The target is the secretion system C-terminal sorting domain-containing protein from unclassified Flavobacteriales, and the sequence shown may be only one of its domains. Everything said here about structure and binding was computed, not measured at the bench.

Target sequence: MTTVDLTVTNASLTLTANQSGATYTWLDCNNGNSVVGNLQSYTATVNGDYAVEITFGSCVNTSARENITGVGIKEITNNIVSIYPNPSTGLFRVNFGNNNSTINYSIISVEGKVVKYEKTNANTTIIDLSNESKGIYFVKITDENNIFIKKLVLE

The binder was a 63-residue minibinder built from three helices.

Starting design: DEEERYRKQFVEALMLLEKQDLKKAEEILEELMKEFIKYNGADSELYRIVSELYRDVREELKQ

Predicted starting complex, target first:
């Protein structure tokens, strides 16, 4: 008698079917059960509920739904912070995204000088470099857990 | 000259951090700190910025 293991292990947004030697079909339960993978493991790229259809021998069984949250949080240090326009003639609008953290930012010249330093709890700010020499600068943005650096072009 | 080389390495570290390559950036920053201590002393404004950046990078790498 063949028993199918329908349990799924979730580690770091990667779901692994615990039954080996089977055929796997990963389903996005929030998108009409669309197929998103066919390996024993699947790494989610979108938050949502996922299940795996496991075919072992002549038996086809589907796992319970596994809810995935936190997609994008680890990517967000680069993808949430946006700066525009860049290049700019003076004003750079910075969007830090949704946060509950104090954000520190500093503007550093290529000569190694800190031109500006601020702390903010706001989700957006404006960096005004209109009185600075044209050229390349870097903004260093830090919160509790992350550092993000972006090149600024002042023209 | 030596100042221009240090500034070039500093900019390289910043570019690596922009690409989220923290380990390579940490290596360059550590090397810069060693060279500043050996040849220029630890009192320069660039050294201070490099050391602060190094500490920030190491804090993130602990995560």
């Amino acid at each position: 008698m063949t028993t199918v293991d329908l349990t799924v292990t979730n580690a770091s947004l990667t779901l692994t079917a615990n039954q080996s030697g089977a055929t796997y079909t990963w389903l996005d339960c929030n998108n009409g059960n669309s197929v998103v993978g066919n390996l024993q493991s699947y790494t989610a790229t979108v938050n949502g509920d996922y299940a795996v259809e496991i075919t072992f021998g002549s038996c086809v069984n589907t796992s319970a739904r596994e809810n995935i949250t936190g997609v994008g949080i680890k990517e967000i240090t680069n993808n949430i912070v946006s700066i525009y326009p860049n290049p700019s003639t003076g004003l750079f609008r910075v969007n830090f995204g949704n946060n509950n953290s104090t954000i520190n930012y500093s503007i550093i010249s290529v000569e190694g000088k800190v031109v500006k330093y601020e702390k903010t709890n706001a989700n957006t700010t404006i960096i005004d470099l209109s009185n600075e020499s044209k050229g390349i600068y870097f903004v260093k943005i830090t919160d509790e857990n992350n550092i993000f650096i972006k090149k600024l072009v002042l023209e | 000259d030596e100042e221009e080389r240090y500034r070039k390495q500093f900019v390289e570290a910043l570019m690596l951090l922009e690409k989220q390559d923290l380990k390579k950036a940490e290596e360059i920053l550590e090397e810069l700190m060693k060279e500043f201590i050996k040849y220029n002393g630890a009192d320069s404004e660039l050294y201070r910025i490099v050391s602060e950046l190094y500490r920030d990078v190491r804090e993130e790498l602990k995560q």

In the starting model, helices 1 and 3 of the binder faced the target's C-terminal strands and the loops between them. From helix 1, Phe10, Val11, Leu14, Met15 and Leu17 formed a greasy row over target residues Ile108, Val110, Phe138 and Ile149. Arg7 hydrogen-bonded to the backbone of target Glu111, and Glu18 did the same at target Lys151. From helix 3, Glu45 and Ile49 lay along the target loop at Gly112, Lys113 and Val114. Further down that helix, Leu53 rested on target Lys140, Asp56 formed a salt bridge with the same lysine, and Glu60 reached target Asn146 and Ile147. So the interface had an oily half and a charged half. Each round below started from the best design so far, which I call the baseline.

## Round 1: Leu46Met

The first substitution was Leu46Met, in helix 3 of the binder, and it was predicted to improve binding. Leu46 had only grazed target Gly112, whereas Met46 settled against it. Nearby, binder Arg7 lost its hydrogen bond to the Glu111 backbone but now touched target Val110. A plausible reason is reach: methionine is long and flexible, so it can cover a glycine that leucine hardly met. Met46 joined the baseline.

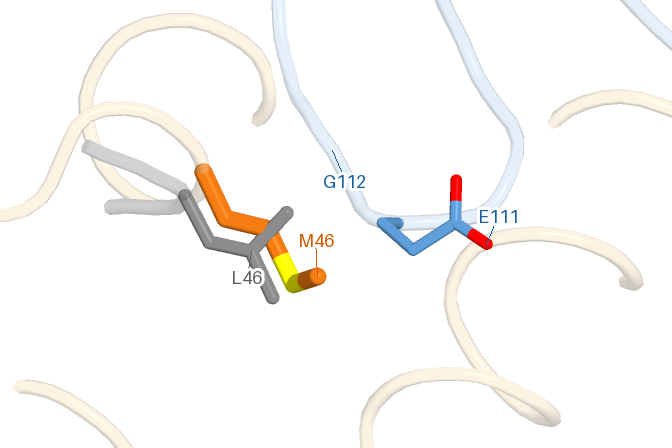
Close-up of Leu46Met near target Glu111 and Gly112, with the old side chain in gray, the new one in orange and the target's residues in blue. The close-ups each come from a single predicted structure, whose polar contacts are dashed; the description keeps to bonds found in a majority of the models.

## Round 2: Val11Leu/Glu52Arg/Leu53Phe

Next came Val11Leu in helix 1 with Glu52Arg and Leu53Phe in helix 3. Together they were predicted to impair binding severely, and the baseline stayed put. Before the change, Val11 lay on target Val110 and Phe138, Leu53 covered target Lys140, and Glu52 sat at the edge of that lysine. Afterwards the model was too uncertain for contacts to be read. Arg52 would have put a positive charge near positive Lys140, which may have contributed, but the three changes cannot be separated.

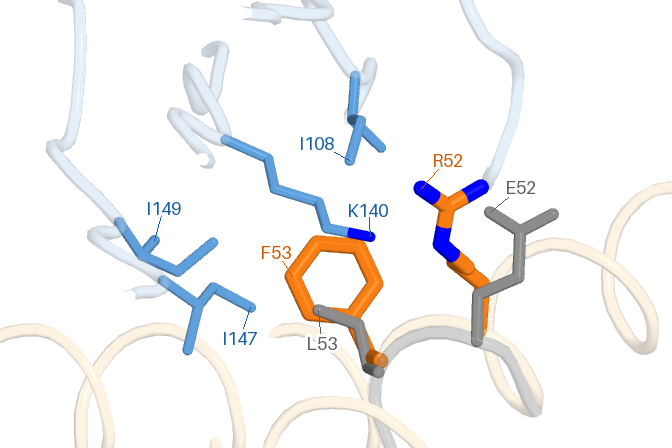
Close-up of Leu53Phe and Glu52Arg, with the variant laid onto the earlier design's pose, near target Ile108, Lys140, Ile147 and Ile149.

## Round 3: Met15Leu/Gln20Arg

This round paired Met15Leu, in helix 1, with Gln20Arg, in the loop that follows it. The pair was predicted to be advantageous, and both became part of the baseline. Leu15 kept the contact with target Phe138 but gave up the one with target Lys151. Gln20 had made only a glancing contact with target Phe148, while Arg20 hydrogen-bonded to the backbone of target Ile147. That new polar link is the likelier source of the gain, since arginine is longer than glutamine, though the two were never tested apart.

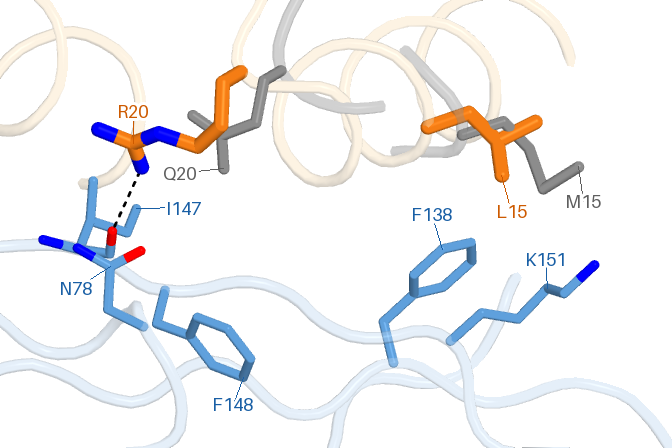
Close-up of Gln20Arg and Met15Leu near target Asn78, Phe138, Ile147, Phe148 and Lys151.

## Round 4: Met46Leu/Glu60Ala

Here Met46Leu undid the first round's substitution, and Glu60Ala trimmed a side chain near the end of helix 3. The prediction showed no real change, so neither was carried forward. Leu46 again only brushed target Gly112. Glu60 had been making light contact with target Asn145, Asn146 and Ile147, and Ala60 still grazed two of them. In this baseline Glu60 was doing little, which may be why its loss cost little. How each change contributed remains open.

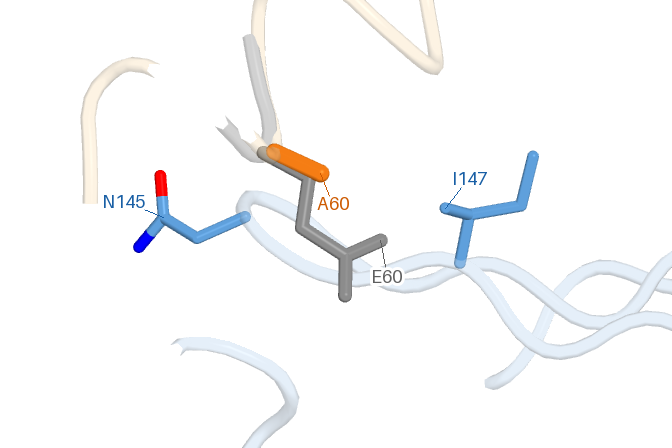
Close-up of Glu60Ala near target Asn145 and Ile147, with the old binder laid onto the new pose.

## Round 5: Leu14Met/Glu45Asp

Leu14Met in helix 1 was combined with Glu45Asp at the start of helix 3. The pair was predicted to be tolerated, about level with the baseline, which did not change. Met14 kept both of leucine's contacts, target Phe138 and Ile149; one flexible oily side chain replaced another. Asp45 is shorter than glutamate, and it lost the contact with target Lys113 and the hydrogen bond to the Val114 backbone. Other contacts shifted in partial exchange, including a salt bridge between binder Glu52 and target Lys140.

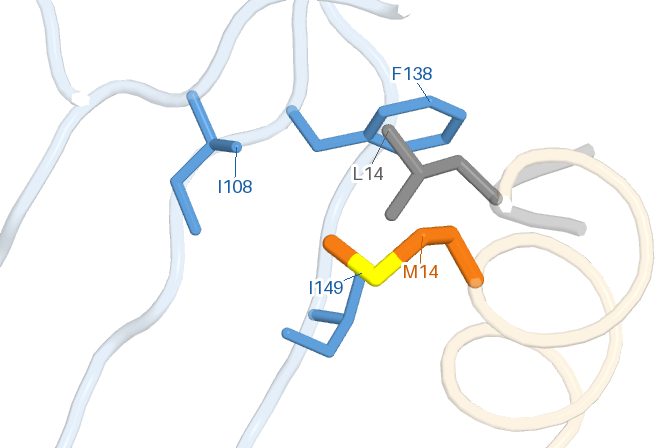
Close-up of Leu14Met near target Ile108, Phe138 and Ile149.

## Round 6: Arg20Lys/Glu52Ile

Arg20Lys, in the loop, went in with Glu52Ile, in helix 3. This pair was predicted to be highly damaging and was dropped. The binder adopted a different pose: Lys20 had no steady contact with the target, and Ile52 lay against target Gly72 and Ile73, away from its usual neighbor Lys140. Replacing Glu52 with an oily residue removed a negative charge that had sat beside that lysine, a possible factor. Lys20 kept arginine's positive charge but not its hydrogen bond to Ile147.

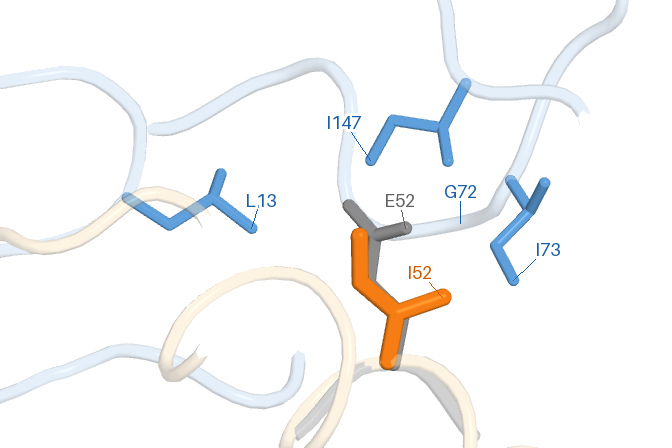
Close-up of Glu52Ile near target Leu13, Gly72, Ile73 and Ile147, with the old binder laid onto the new pose.

## Round 7: Glu18Gln/Glu45Gln

Two glutamates became glutamines: Glu18Gln near the end of helix 1 and Glu45Gln at the start of helix 3. Binding was predicted to be essentially unchanged, and the baseline kept its glutamates. Gln18 still touched target Ile149 and Lys150 and still hydrogen-bonded to the Lys151 backbone, while its own backbone picked up a hydrogen bond to target Asn78. Gln45 lay on target Gly112 and Lys113 but lost the link to Val114. Glutamine is close to glutamate in size and remains polar, which probably explains how much contact survived.

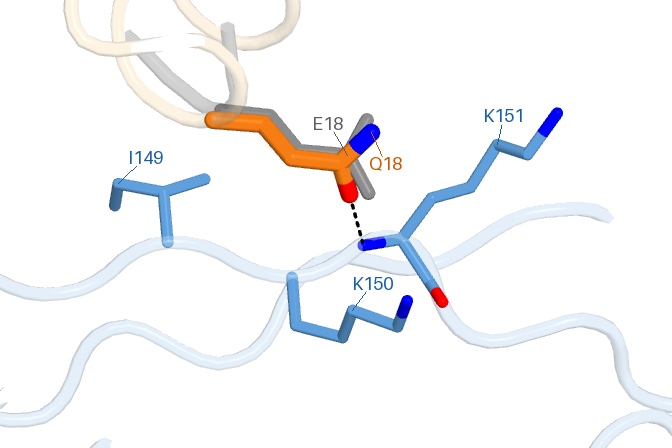
Close-up of Glu18Gln near target Ile149, Lys150 and Lys151.

## Round 8: Glu45Asp

Glu45Asp now appeared alone, and it was predicted to be tolerated, with no meaningful difference from the baseline. As before, the shorter Asp45 drew back from target Lys113 and Val114 and only skimmed Gly112. Binder Ile49 also lost its contacts with Lys113 and Val114, while Phe10 gained target Val110 and Met46 gained target Glu111. The likely reading is that these gains offset the losses. The baseline still carried Glu45.

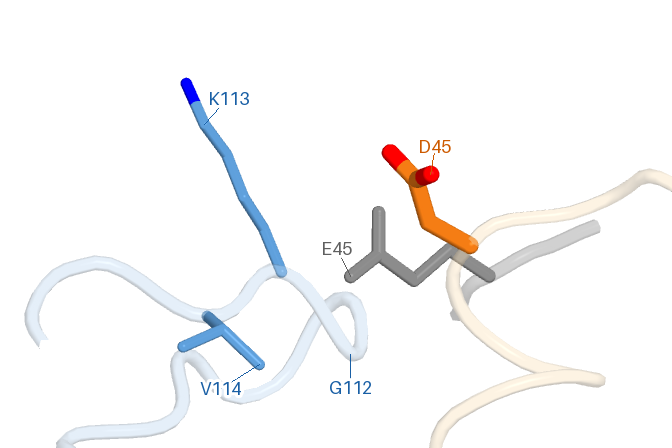
Close-up of Glu45Asp near target Gly112, Lys113 and Val114.

## Round 9: Glu45Asp/Arg55Gly

The same Glu45Asp returned with Arg55Gly, further along helix 3. Again the prediction was neutral, and nothing was carried forward. Arg55 had no steady contact with the target, and neither did Gly55, so little was at stake there directly. Glycine usually loosens a helix, yet no penalty showed here. Around Asp45 the contacts rearranged much as they had when it was tested alone, with an added salt bridge from binder Glu52 to target Lys140.

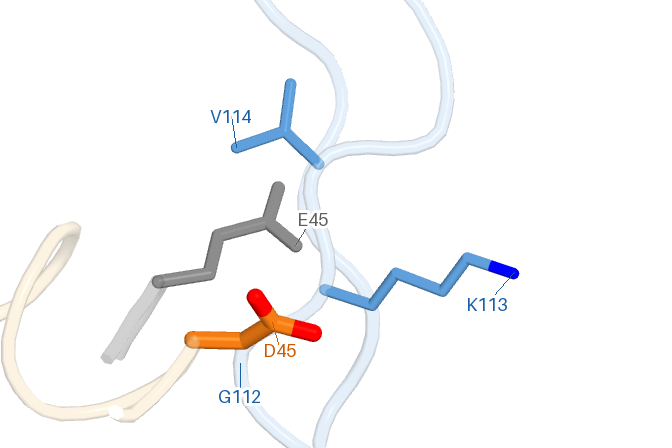
Close-up of Glu45Asp, from the pair with Arg55Gly, near target Gly112, Lys113 and Val114.

## Round 10: Glu18Pro/Glu52Lys/Asp56Gln

Three acidic residues changed at once: Glu18Pro in helix 1, and Glu52Lys and Asp56Gln in helix 3. The set was predicted to impair binding drastically, and the baseline stood. It had relied on Glu18 at target Ile149, Lys150 and Lys151, and on Asp56 for a salt bridge with target Lys140 and contact with Ile147. No trustworthy pose remained to show what replaced them. Removing negative charge beside Lys140, and adding a positive one, is a reasonable suspect, but proline in a helix is another.

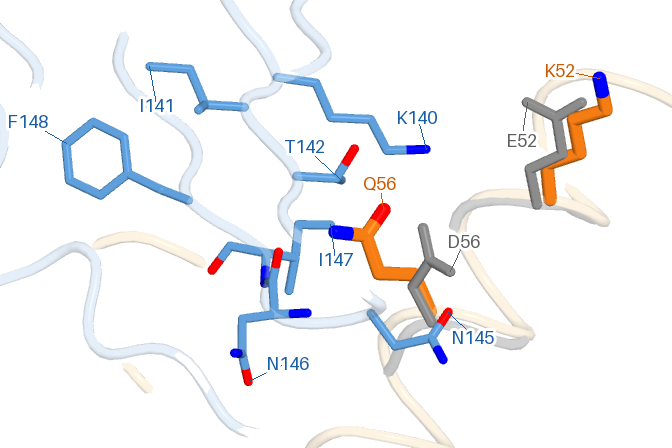
Close-up of Glu52Lys and Asp56Gln, with the variant laid onto the earlier design's pose, near target Lys140, Ile141, Thr142, Asn145, Asn146, Ile147 and Phe148.

## Round 11: Arg48Ser/Glu52Tyr/Asp56Ile

All three substitutions fell in helix 3: Arg48Ser, Glu52Tyr and Asp56Ile. They too were predicted to be severely damaging, and none was kept. Arg48 had only skimmed target Val114, so it offered little to lose. Asp56, by contrast, held the salt bridge with target Lys140, and isoleucine cannot form one. That loss of charge may well have mattered, though the model gave no reliable contacts and the changes came together.

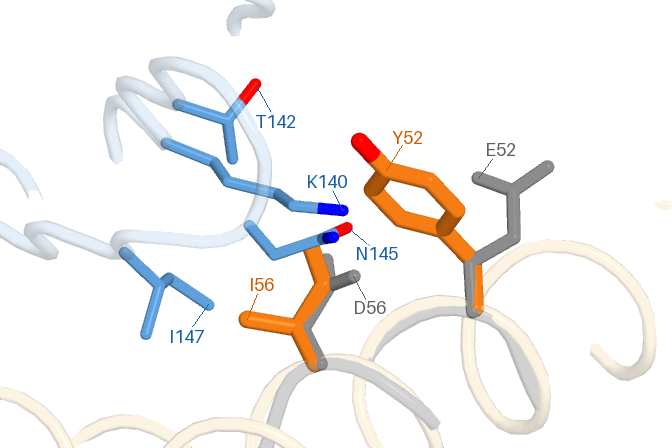
Close-up of Glu52Tyr and Asp56Ile, with the variant laid onto the earlier design's pose, near target Lys140, Thr142, Asn145 and Ile147.

## Round 12: Arg7Lys/Glu45Asp/Ile49Thr

This round joined Arg7Lys in helix 1 to Glu45Asp and Ile49Thr in helix 3. The trio was predicted to improve binding, and all three entered the baseline. Lys7 stayed on target Val110 and added a salt bridge with target Glu111. Thr49 gave up contacts with Lys113 and Val114 but kept Ile108 and hydrogen-bonded to the Gly112 backbone. Glu45Asp alone had made no difference, so the gain probably came from the new polar links of Lys7, Thr49 or both.

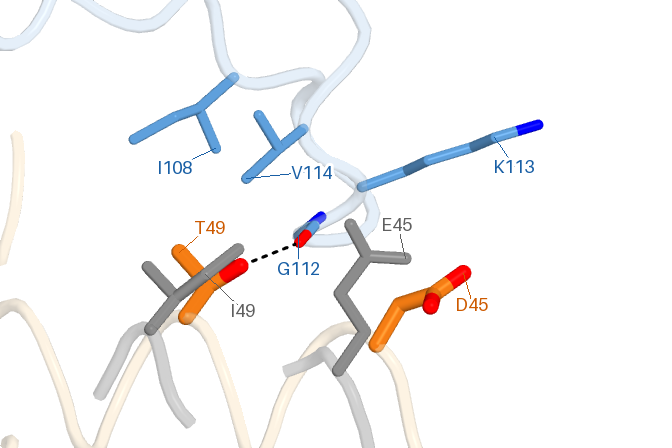
Close-up of Ile49Thr and Glu45Asp near target Ile108, Gly112, Lys113 and Val114.

## Round 13: Leu53Thr

Leu53Thr was a single substitution in the middle of helix 3, and it was predicted to be tolerated, leaving binding about where it was. Leu53 had rested on the side of target Lys140; Thr53 hydrogen-bonded to that lysine instead. One kind of contact seems to have stood in for the other, as threonine is smaller but polar. Several neighbors shifted as well, with binder Asp56 reaching target Thr142 and Lys7 trading Val110 for Glu111. The baseline retained Leu53.

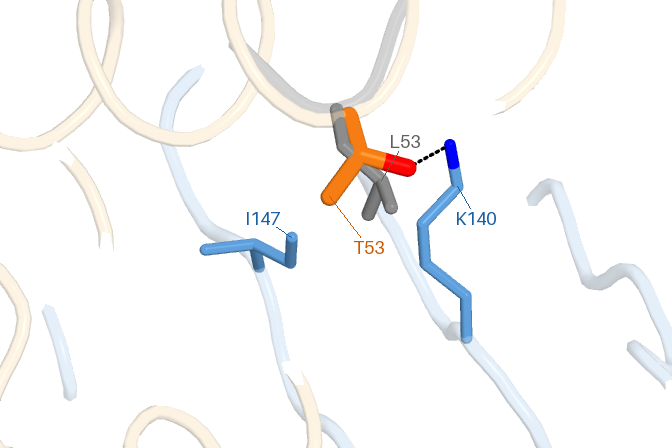
Close-up of Leu53Thr near target Lys140 and Ile147, with the old binder laid onto the new pose.

## Round 14: Arg20Ile/Glu52Pro/Leu53Phe

Arg20Ile in the loop was combined with Glu52Pro and Leu53Phe in helix 3. The prediction was a large loss of binding, and the baseline held. Phe53 actually touched more of the target than leucine had, reaching Ile108, Lys140 and Ile149. But the pose shifted, and Ile20 lay against target Thr77, without arginine's hydrogen bond to Ile147. Proline commonly disrupts a helix, so Pro52 may have done much of the harm, although no variant isolated it.

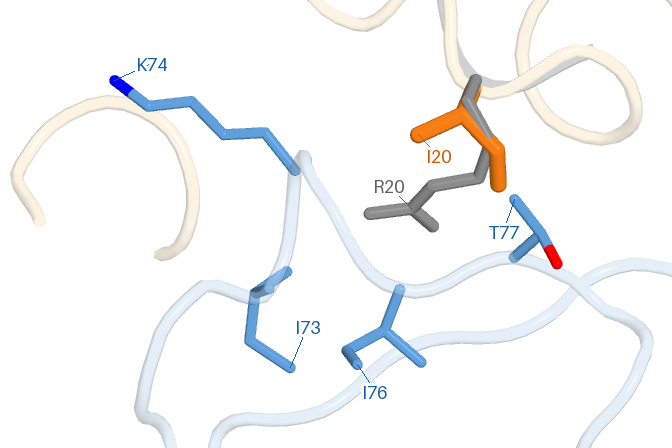
Close-up of Arg20Ile near target Ile73, Lys74, Ile76 and Thr77, with the old binder laid onto the new pose.

## Round 15: Phe36Leu/Glu59Met

Phe36Leu, in helix 2, was paired with Glu59Met, late in helix 3. The two were predicted to be advantageous together, and both were carried forward. The contacts hardly explain it. Neither Phe36 nor Leu36 steadily touched the target, and Met59 only grazed target Glu144 and Asn145, where Glu59 had no steady contact. Removing a negative charge near negative Glu144 might have helped, but that is a tentative inference.

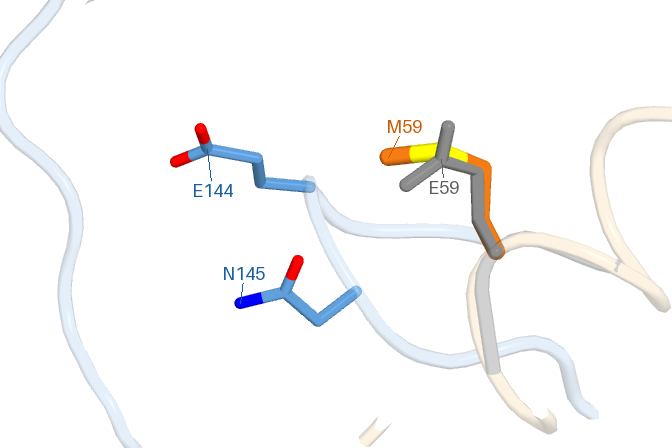
Close-up of Glu59Met near target Glu144 and Asn145, with the old binder laid onto the new pose.

## Round 16: Leu17Val/Asp56Glu

Leu17Val in helix 1 came with Asp56Glu in helix 3. Binding was predicted to hold steady, and the baseline did not move. Val17 remained on target Ile149, as a smaller oily residue could. Glu56 kept the salt bridge with target Lys140 and the contact with Ile147, and its extra length also brought it to Thr142. Keeping the negative charge probably explains why this swap was accepted.

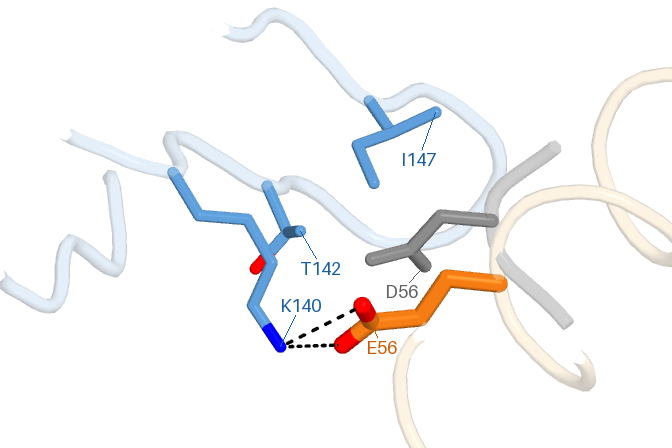
Close-up of Asp56Glu near target Lys140, Thr142 and Ile147.

## Round 17: Leu14Met/Asp56Glu/Lys62Ala

Leu14Met, Asp56Glu and Lys62Ala were introduced together, the first in helix 1 and the others in helix 3. The combination was predicted to be neutral, so nothing was carried forward. Met14 again covered target Phe138 and Ile149, and Glu56 again bridged to Lys140. Position 62 had no steady contact with the target before or after. The oily and charged roles were both preserved, which fits the flat result.

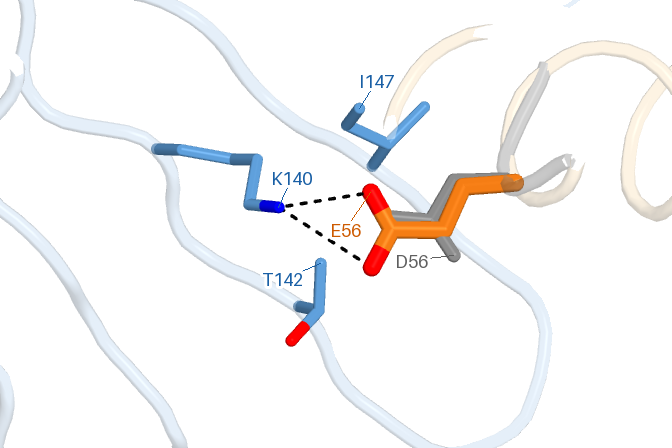
Close-up of Asp56Glu, from the set with Leu14Met and Lys62Ala, near target Lys140, Thr142 and Ile147, with the old binder laid onto the new pose.

## Round 18: Arg20Val/Glu60Phe

Arg20Val in the loop was tried with Glu60Phe near the end of helix 3. The pair was predicted to impair binding, plainly though not drastically, and the baseline stayed. Arg20 and Glu60 had each hydrogen-bonded to the backbone of target Ile147. Val20 moved to target Ile73, while Phe60 spread over Asn145, Asn146 and Ile147. The pose shifted, and binder Gln63 lost its hold on Asn145. Two oily side chains could not replace those polar links, a likely part of the cost.

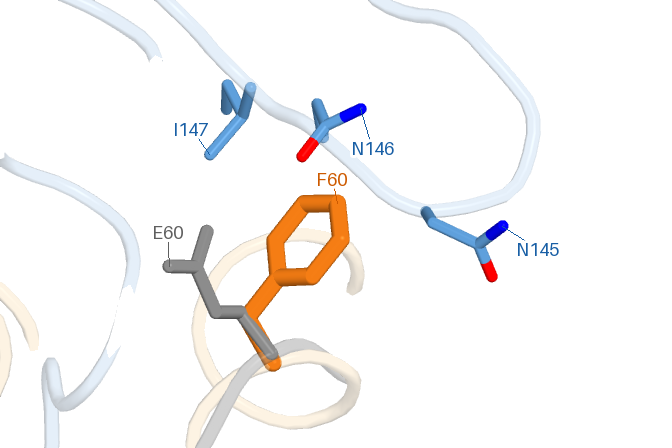
Close-up of Glu60Phe near target Asn145, Asn146 and Ile147, with the old binder laid onto the new pose.

## The design that came out ahead

The best design was the baseline set in round 15. It carried Arg7Lys, Met15Leu, Gln20Arg, Phe36Leu, Glu45Asp, Leu46Met, Ile49Thr and Glu59Met, and it was predicted to bind far better than the starting design.

Final design: DEEERYKKQFVEALLLLEKRDLKKAEEILEELMKELIKYNGADSDMYRTVSELYRDVRMELKQ

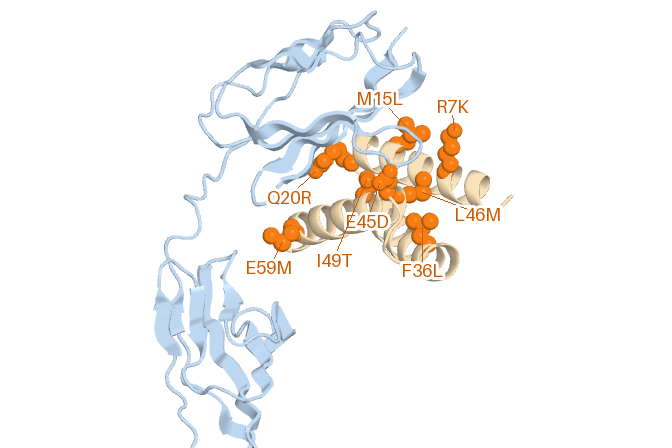
The whole final complex, with the target in pale blue, the binder in pale orange, and the side chains that differ from the start as orange spheres.

## What this target wants from a binder

The predictions favor an oily face on helix 1. Phe10, Val11, Leu14, Leu15 and Leu17 cover target Ile108, Val110, Phe138 and Ile149, and methionine at 14 or valine at 17 appeared only in neutral combinations.

Around target Lys140, they favor negative charge. Asp56 or Glu56 kept the salt bridge, while glutamine and isoleucine there appeared only in sharply worse sets. Every replacement of Glu52 also came in a sharply worse set, so it is best left alone, though none was tested by itself. Leu53 can become threonine; phenylalanine there appeared only in failing company.

At position 20, arginine is favored for its link to the Ile147 backbone. Lysine, isoleucine and valine all accompanied losses, always with another change. Glu60 supports the same spot: alanine was tolerated in one pairing, and phenylalanine came with a loss.

Along the Glu111 and Gly112 loop, the predictions favor Met46, and probably Lys7 and Thr49, which arrived together. Position 45 is forgiving: aspartate alone changed nothing. What to avoid is positive charge facing Lys140, oily residues in place of the polar links to Ile147, and, as a sensible caution, proline within the helices.